# Nanobody swaps against a bacterial MG10 domain

A phenylalanine on a β-strand, with arginines and a lysine nearby, marks this site on an alpha-2-macroglobulin MG10 domain-containing protein from a Verrucomicrobiota bacterium. The binder was a 112-residue nanobody.

Target: MFPGCCEALKNGLEVYREILGKNNEAASRTKLGEPLHVRIHVRSLQREPITNVAIVDLLPGGFEVVDSSVRTGAGSTPGVDYVDVREDRAVFFVTAPTNALEIDYQIKSDNRGNFIVPPVFAASMYDRNVKGRGVGGKITVTE

Starting nanobody: EVQLVESGGGLVQAGGSLRLSCVASGITVSLSFLAWYRQPPGNERDWVATILFDDTYYADSVKGRFTVSRDNAKNTLYLQMNSLEPEDTATYYCWDIMSDIWGQGTLVTVSS

Predicted starting complex, target first:
Amino acid sequence: MFPGCCEALKNGLEVYREILGKNNEAASRTKLGEPLHVRIHVRSLQREPITNVAIVDLLPGGFEVVDSSVRTGAGSTPGVDYVDVREDRAVFFVTAPTNALEIDYQIKSDNRGNFIVPPVFAASMYDRNVKGRGVGGKITVTE
Amino acid sequence: EVQLVESGGGLVQAGGSLRLSCVASGITVSLSFLAWYRQPPGNERDWVATILFDDTYYADSVKGRFTVSRDNAKNTLYLQMNSLEPEDTATYYCWDIMSDIWGQGTLVTVSS
């Protein structure tokens, strides 16, 4: 069995993402225009919190961020210093605590199809060896 | 101002190899979060690979066949593509994640 993940235990961050549909259940399918919740968990695996961490969440093809979910949700979360949402990805600048920090936002698609979900990444902006990676996946969008 | 210019695309037989280049200006490649994407004809862009500092990550469909590397002196990102298959036919794009700037793309056609 070959693991597909290279999560770094190199002076450690842990990051993982859940994509959730109705009733906060894991979702690999959705309908056109129906939002999915993206829940990202990040923590320091070191003895101290890690400041200046960039969490990079690349949107699956055909998806966009629901802007209001960032402004009133993820952007207001304690520990999130700044949020930079663009057409193709969301970036969160955080202090990663030794307990997990949870960030929620929403995405939706206007395109039917099967889309690759790239892994979520987290990295210290000050120490290139401090980083983490989640698991990628796929989402199917139907009518 | 960030600019990314891809090159190296072309027509190649199945089983062949190509190396794509992405020459960057306005950013330092070794300090940037960069990705390769591809857009097959008539389809959406698909993620191919990401380089985050010294770590590289690949989509399952290209793992083992494609390799990302960079030349810091030339400020250039590379995508080495081996064992090409017709389904690899696409326009390939370099993307600077932080600035959300894309290159113009370079077309790769893999014939059977």
């Amino acid at each position: 069995m070959f693991p597909g993940c290279c999560e770094a235990l190199k002076n450690g961050l842990e990051v993982y993402r859940e994509i959730l549909g109705k009733n906060n259940e894991a979702a690999s399918r959705t309908k056109l225009g129906e939002p999915l919740h993206v829940r990202i968990h990040v923590r320091s695996l070191q003895r101290e919190p890690i400041t200046n961490v960039a969490i990079v969440d690349l949107l699956p093809g055909g998806f966009e961020v629901v802007d209001s979910s960032v402004r009133t949700g993820a952007g207001s979360t304690p520990g999130v210093d700044y949020v930079d949402v663009r057409e193709d990805r969301a970036v969160f600048f955080v202090t990663a605590p030794t307990n997990a920090l949870e960030i929620d936002y929403q995405i939706k698609s206007d395109n039917r199809g099967n889309f690759i979900v790239p892994p979520v990444f987290a990295a210290s902006m000050y120490d290139r060896n401090v980083k983490g990676r989640g698991v990628g996946g796929k989402i199917t969008v139907t009518e | 101002e960030v600019q990314l210019v891809e090159s190296g695309g072309g027509l190649v037989q199945a089983g062949g190899s190509l190396r794509l280049s992405c020459v960057a200006s306005g950013i330092t490649v070794s300090l940037s979060f960069l990705a390769w994407y591809r857009q097959p004809p008539g389809n959406e862009r698909d993620w191919v690979a990401t380089i985050l500092f010294d770590d590289t990550y690949y989509a399952d469909s290209v793992k083992g066949r494609f390799t990302v590397s960079r030349d810091n002196a030339k400020n250039t990102l590379y995508l080495q593509m081996n064992s090409l298959e017709p389904e690899d036919t696409a326009t390939y794009y370099c993307w600077d994640i932080m600035s959300d700037i894309w290159g113009q793309g370079t077309l790769v056609t893999v014939s059977s």

All structures, and all verdicts on whether binding rose, fell or held steady, came from computation rather than experiment. Each variant was built on and compared with the template, meaning the best design so far. Numbering is sequential along each chain, not an antibody scheme. Swapped residues are the binder's, and their contact partners are the target's.

## 1. F33E + S99Q

Phe33 in CDR1 rested on target Val56, and the backbone of Ser99 in CDR3 hydrogen-bonded to Arg86. The calculation strongly disfavored the pair. No reliable pose emerged. Putting a carboxylate against valine was probably costly, though Gln99 may have contributed.

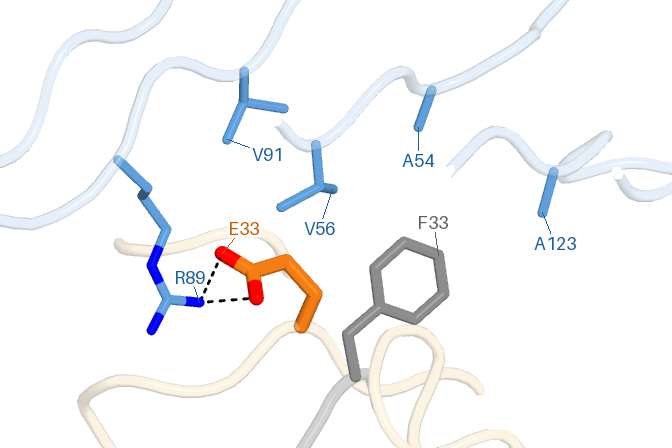
F33E near Val56 and Ala123, with the old side chain gray, the new one orange and target residues blue. These views use one predicted model apiece and draw its polar contacts as dashes; the text follows the consensus of the predictions, so the two can differ.

## 2. L52I + T56I

In CDR2, Leu52 packed against target Phe121, while Thr56 had no stable partner. The result was a large predicted gain, and this became the template. Ile52 kept the Phe121 contact, Ile56 still had none, and binder Thr50 and Met98 lost touch with Phe121 and Phe93, respectively. The contacts did not explain the gain; β-branched Ile52 may have steadied the loop.

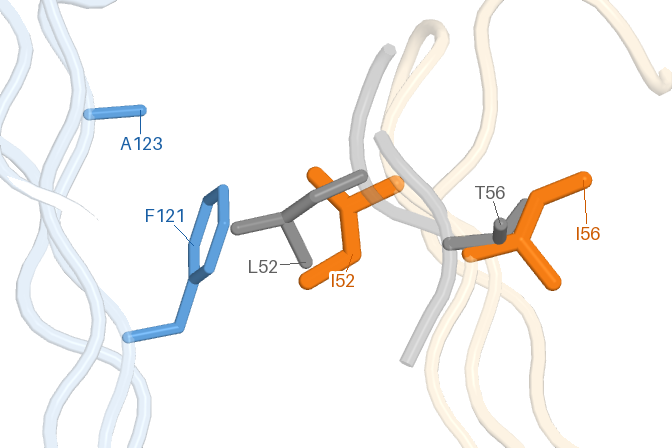
L52I + T56I, with target Phe121 and Ala123.

## 3. F53Y

Phe53 in CDR2 lay against target Arg128. Adding a hydroxyl was expected to help, and the swap was carried forward. Tyr53 packed on Ala123, Arg128 and Lys131 and hydrogen-bonded to the Ser124 backbone, a plausible source of the gain. Binder Asp54 also gained a salt bridge to Lys131, although binder Ser30 lost its backbone bond to Arg128.

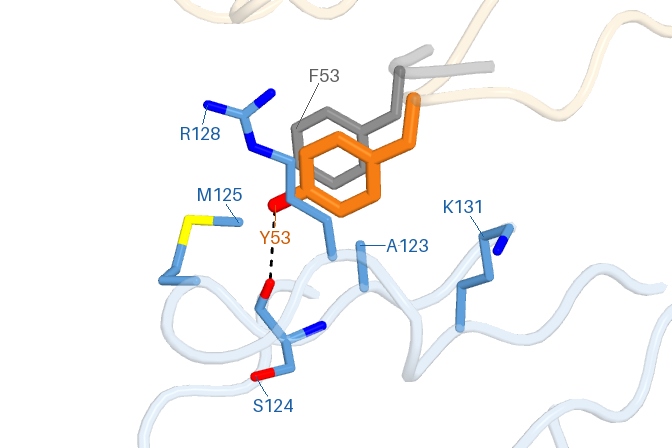
F53Y among target Ala123, Ser124, Arg128 and Lys131.

## 4. I97L + D100N

In CDR3, Ile97 touched target Leu58, Arg89 and Phe121, with a backbone bond to Arg89. Asp100 touched Arg86 and bonded to the Glu87 and Asp88 backbone, close to Asp88's like charge. A large predicted loss followed, without a dependable pose. Leucine's different branching may have fitted poorly, or Asp100's bonds may have been missed.

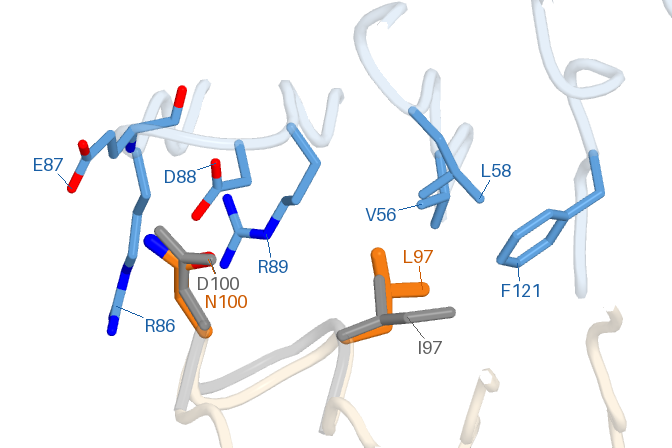
I97L + D100N overlaid on the template pose, near target Leu58, Arg86, Asp88 and Arg89.

## 5. Y57W + I97M

Tyr57 in CDR2 hydrogen-bonded to target Glu7 and packed on it, Pro119 and Arg133. Ile97 sat against Leu58, Arg89 and Phe121. These swaps were expected to hurt badly. Trp57 reached Phe121 but gave up Glu7, while Met97 kept only Leu58 and the backbone bond to Arg89. Binder Trp47 also left Ile116, suggesting that the new shapes disturbed the wider fit.

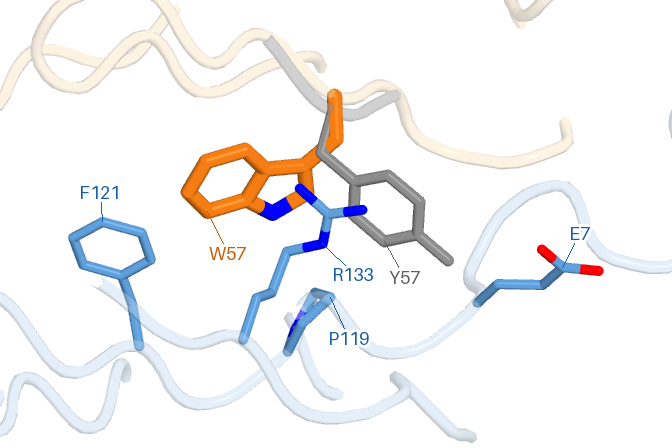
Y57W with target Glu7, Pro119, Phe121 and Arg133.

## 6. I52E + Y57K

Ile52 leaned on target Phe121, and Tyr57 spanned Glu7, Pro119 and Arg133. The variant was heavily disfavored by the calculation and could not be placed with confidence. Glutamate likely suited the aromatic face poorly, and lysine may have been repelled by Arg133.

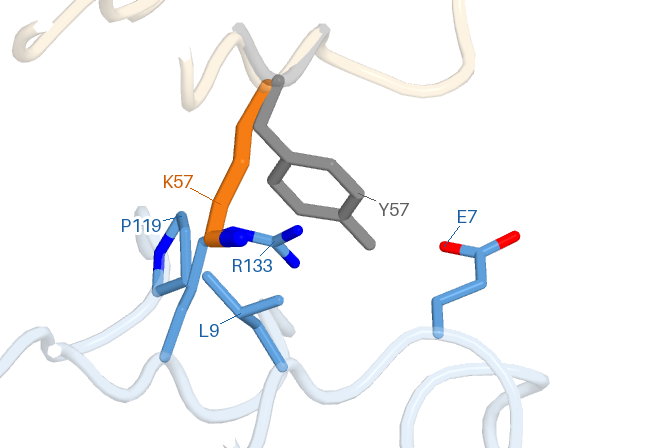
Y57K overlaid on the template pose, near target Glu7, Pro119 and Arg133.

## 7. L31K + Y57R

Leu31 in CDR1 touched target Arg128, while Tyr57's partners included Arg133. The predicted loss was large, and the pose was uncertain. Each swap brought a positive charge toward an arginine, so repulsion was a reasonable suspect at either position.

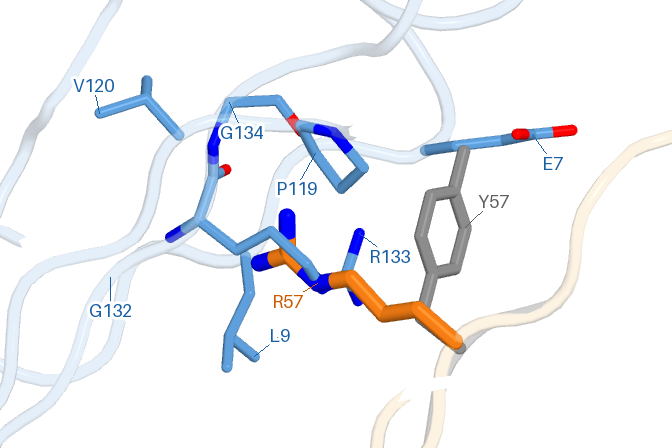
Y57R overlaid on the template pose, near target Glu7, Pro119 and Arg133.

## 8. I52G + I97R

Both isoleucines contacted target Phe121, and Ile97 also met Leu58 and Arg89. The calculation came down hard against this variant, giving no trustworthy pose. Glycine removed a packing side chain, and arginine presumably put charge on a nonpolar patch beside Arg89.

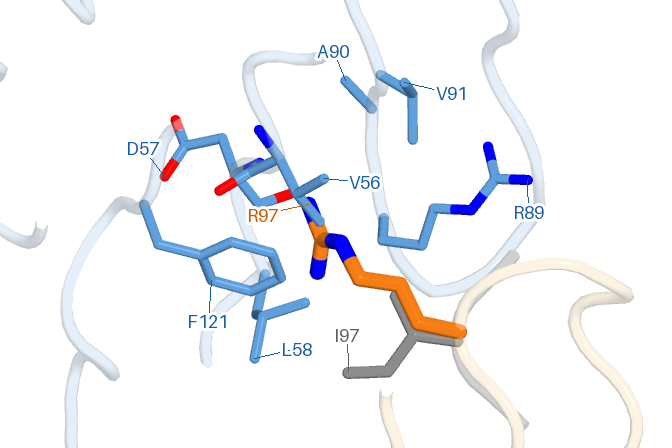
I97R overlaid on the template pose, near target Leu58, Arg89 and Phe121.

## 9. D55Y + W95Q

Asp55 in CDR2 formed a salt bridge with target Arg133 and touched Leu9 and Lys131. Trp95 in CDR3 covered Leu58, Asp88 and Arg89. Replacing both was expected to hurt severely. No clear pose remained, perhaps because a charge pair and a broad aromatic surface disappeared together.

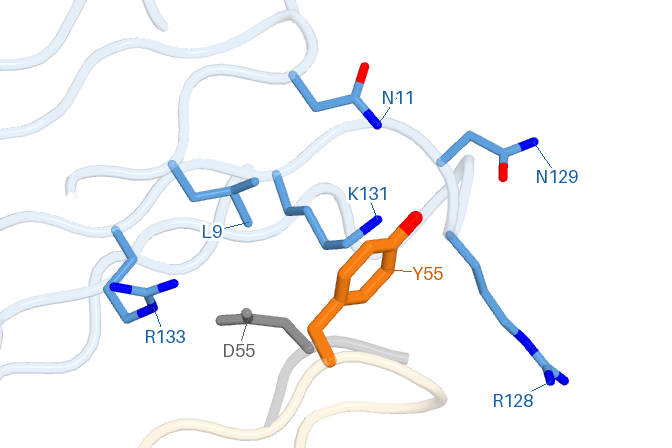
D55Y overlaid on the template pose, near target Leu9, Lys131 and Arg133.

## 10. I52D + S99T

Ile52 packed on target Phe121, and Ser99 bonded to Arg86 through its backbone. This pair brought a steep predicted loss, with no credible pose. Threonine could in principle keep a backbone bond, making aspartate against the phenyl ring the likelier problem.

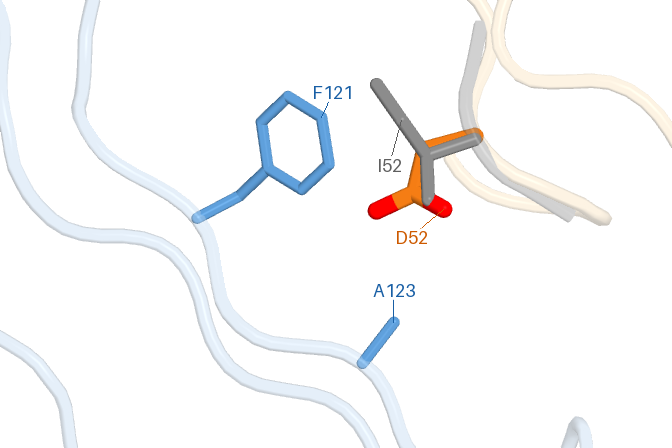
I52D overlaid on the template pose, beside target Phe121 and Ala123.

## 11. L31I

Leu31 lay against target Arg128. Predicted binding was essentially unchanged, so the template kept leucine. Ile31 made the same contact, suggesting that this position was indifferent to where the side chain branched.

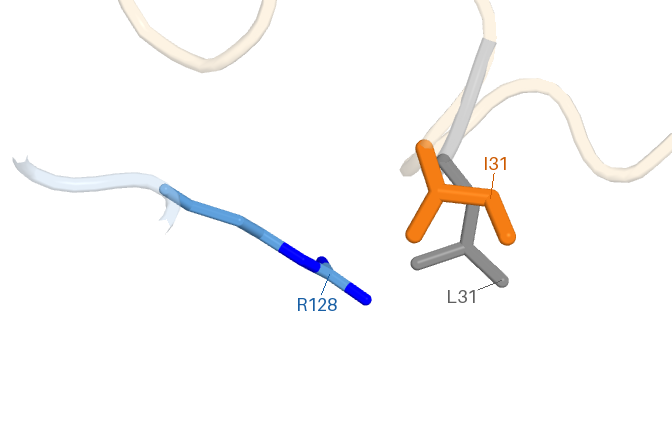
L31I next to target Arg128.

## 12. M98N

Met98 in CDR3 packed on target Val91 and Phe93, with a backbone bond to Arg89. This single swap was strongly disfavored by the calculation. Asn98 kept the bond but lost both packing contacts, the pose shifted, and binder Leu31 and Phe33 slipped off Arg128 and Ala123, respectively. A short polar amide apparently could not replace methionine's nonpolar reach.

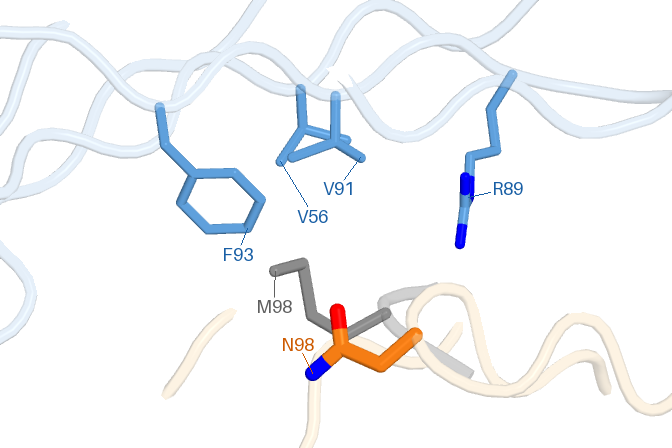
M98N with target Arg89, Val91 and Phe93.

## 13. S30W + D55I

Ser30 in CDR1 only grazed target Arg128, whereas Asp55 paired with Arg133 and touched Leu9 and Lys131. The outcome was a large predicted loss, and the pose was unresolved. Isoleucine could not supply the salt bridge, and tryptophan's bulk may have added trouble.

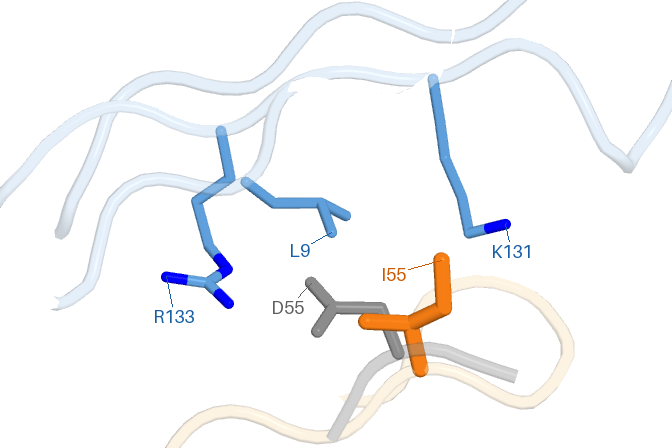
D55I overlaid on the template pose, near target Leu9, Lys131 and Arg133.

## 14. Y53L + I56T

Tyr53 touched target Ala123, Arg128 and Lys131 and bonded to the Ser124 backbone; Ile56 had no lasting contact. The combination was expected to hurt greatly and yielded no convincing pose. Leucine lacked both ring and hydroxyl, but restoring Thr56 may also have undone part of variant 2's gain.

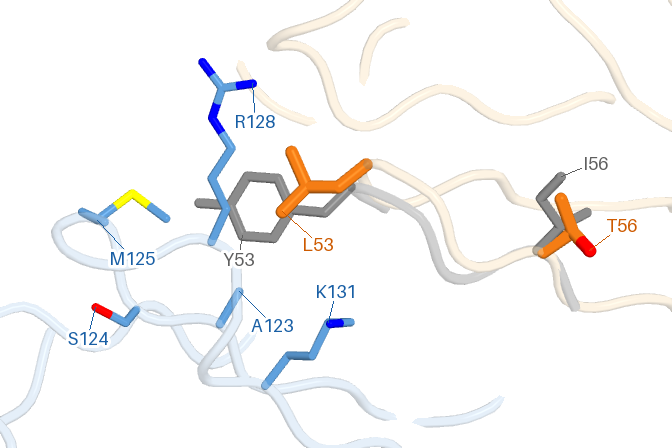
Y53L + I56T overlaid on the template pose, with target Ala123, Ser124, Arg128 and Lys131.

## 15. Y57V + D100N

Tyr57 contacted target Glu7, Pro119 and Arg133, while Asp100 lay against Arg86 and near the like charge of Asp88. The calculation favored this pair, which became the template. Val57 packed on Cys6, Pro119, Phe121 and Arg133, and Asn100 kept only Arg86. Binder Ser99 and Trp102 lost hydrogen bonds.

Compact packing, relief of repulsion, or both may have outweighed those losses. Since D100N was tolerated here, I97L became the likelier cause of variant 4's loss.

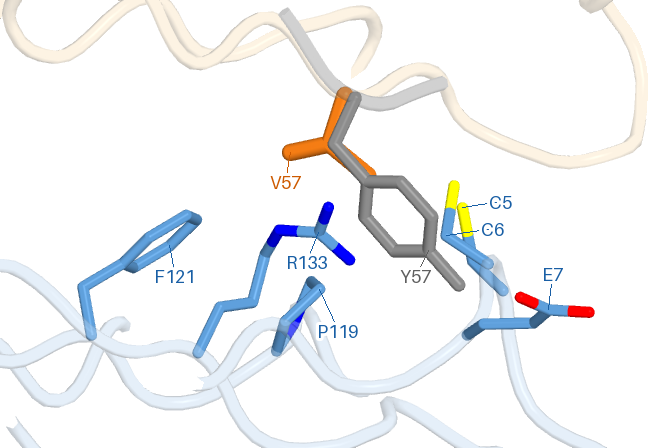
Y57V among target Cys6, Pro119, Phe121 and Arg133.

## 16. I52F + Y53F

Ile52 rested on target Phe121, and Tyr53 touched Ala123 and Arg128 while bonding to the Ser124 backbone. A sharp predicted loss resulted, with no secure pose. Y53F removed the hydroxyl that had helped in variant 3, and Phe52 may have crowded Phe121.

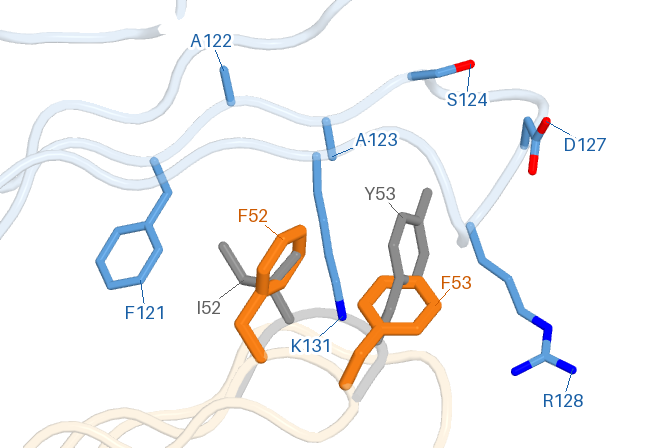
Y53F + I52F near target Phe121, Ala123, Ser124 and Arg128.

## 17. D55Y

Asp55 still paired with target Arg133 and touched Leu9 and Lys131. On its own, this swap was strongly disfavored by the calculation. The nanobody adopted a different pose, with Tyr55 on Tyr82 and Phe93. The salt bridge may have helped fix the original orientation, and this swap could have sufficed for variant 9's loss.

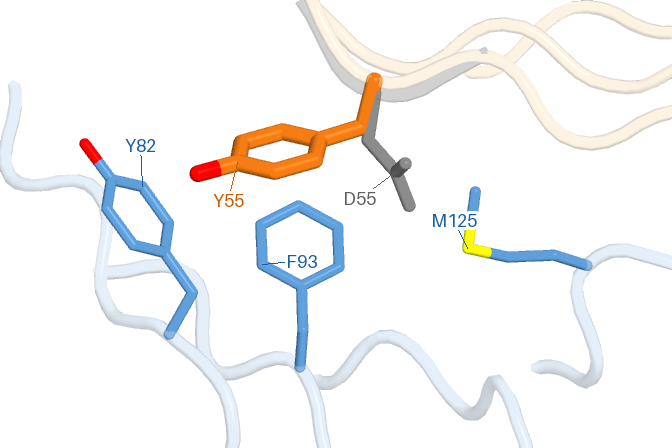
D55Y with the template overlaid on the new pose, near target Tyr82, Phe93 and Met125.

## What the target wants

The best design was variant 15, carrying L52I + F53Y + T56I + Y57V + D100N. It had a confidently modelled interface and a large predicted gain over the start.

Final nanobody: EVQLVESGGGLVQAGGSLRLSCVASGITVSLSFLAWYRQPPGNERDWVATIIYDDIVYADSVKGRFTVSRDNAKNTLYLQMNSLEPEDTATYYCWDIMSNIWGQGTLVTVSS

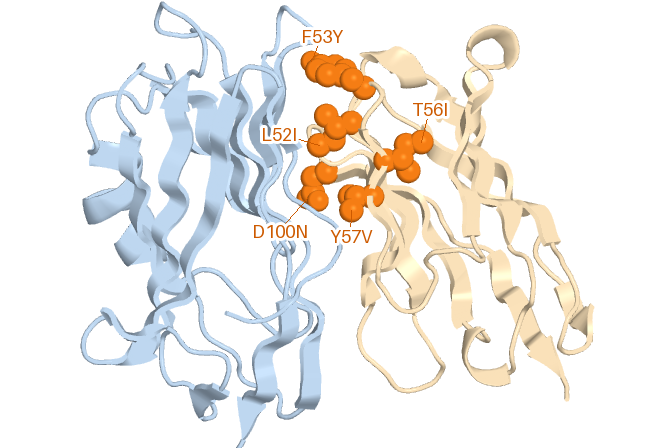
The final complex, with the target pale blue, the binder pale orange and side chains changed from the start as orange spheres.

The predictions favored compact nonpolar side chains around target Phe121, supplied by binder Ile52 and Val57. They also favored Tyr53 for reaching the Ser124 backbone, and acids facing the basic edge: binder Asp54 to Lys131 and Asp55 to Arg133.

In CDR3, the favored design kept Trp95 and Ile97 on target Leu58 and Arg89, Met98 on Val91 and Phe93, and neutral Asn100 on Arg86. Binder Phe33 covered Val56, and framework Trp47 covered Ile116, Pro118 and Pro119. Binder position 31 accepted leucine or isoleucine.

The clearest things to avoid, as modelled, were the single swaps M98N and D55Y. Paired swaps argued less directly against acids at binder positions 33 and 52, positive charges at 31, 57 and 97, and even conservative replacements of Ile97.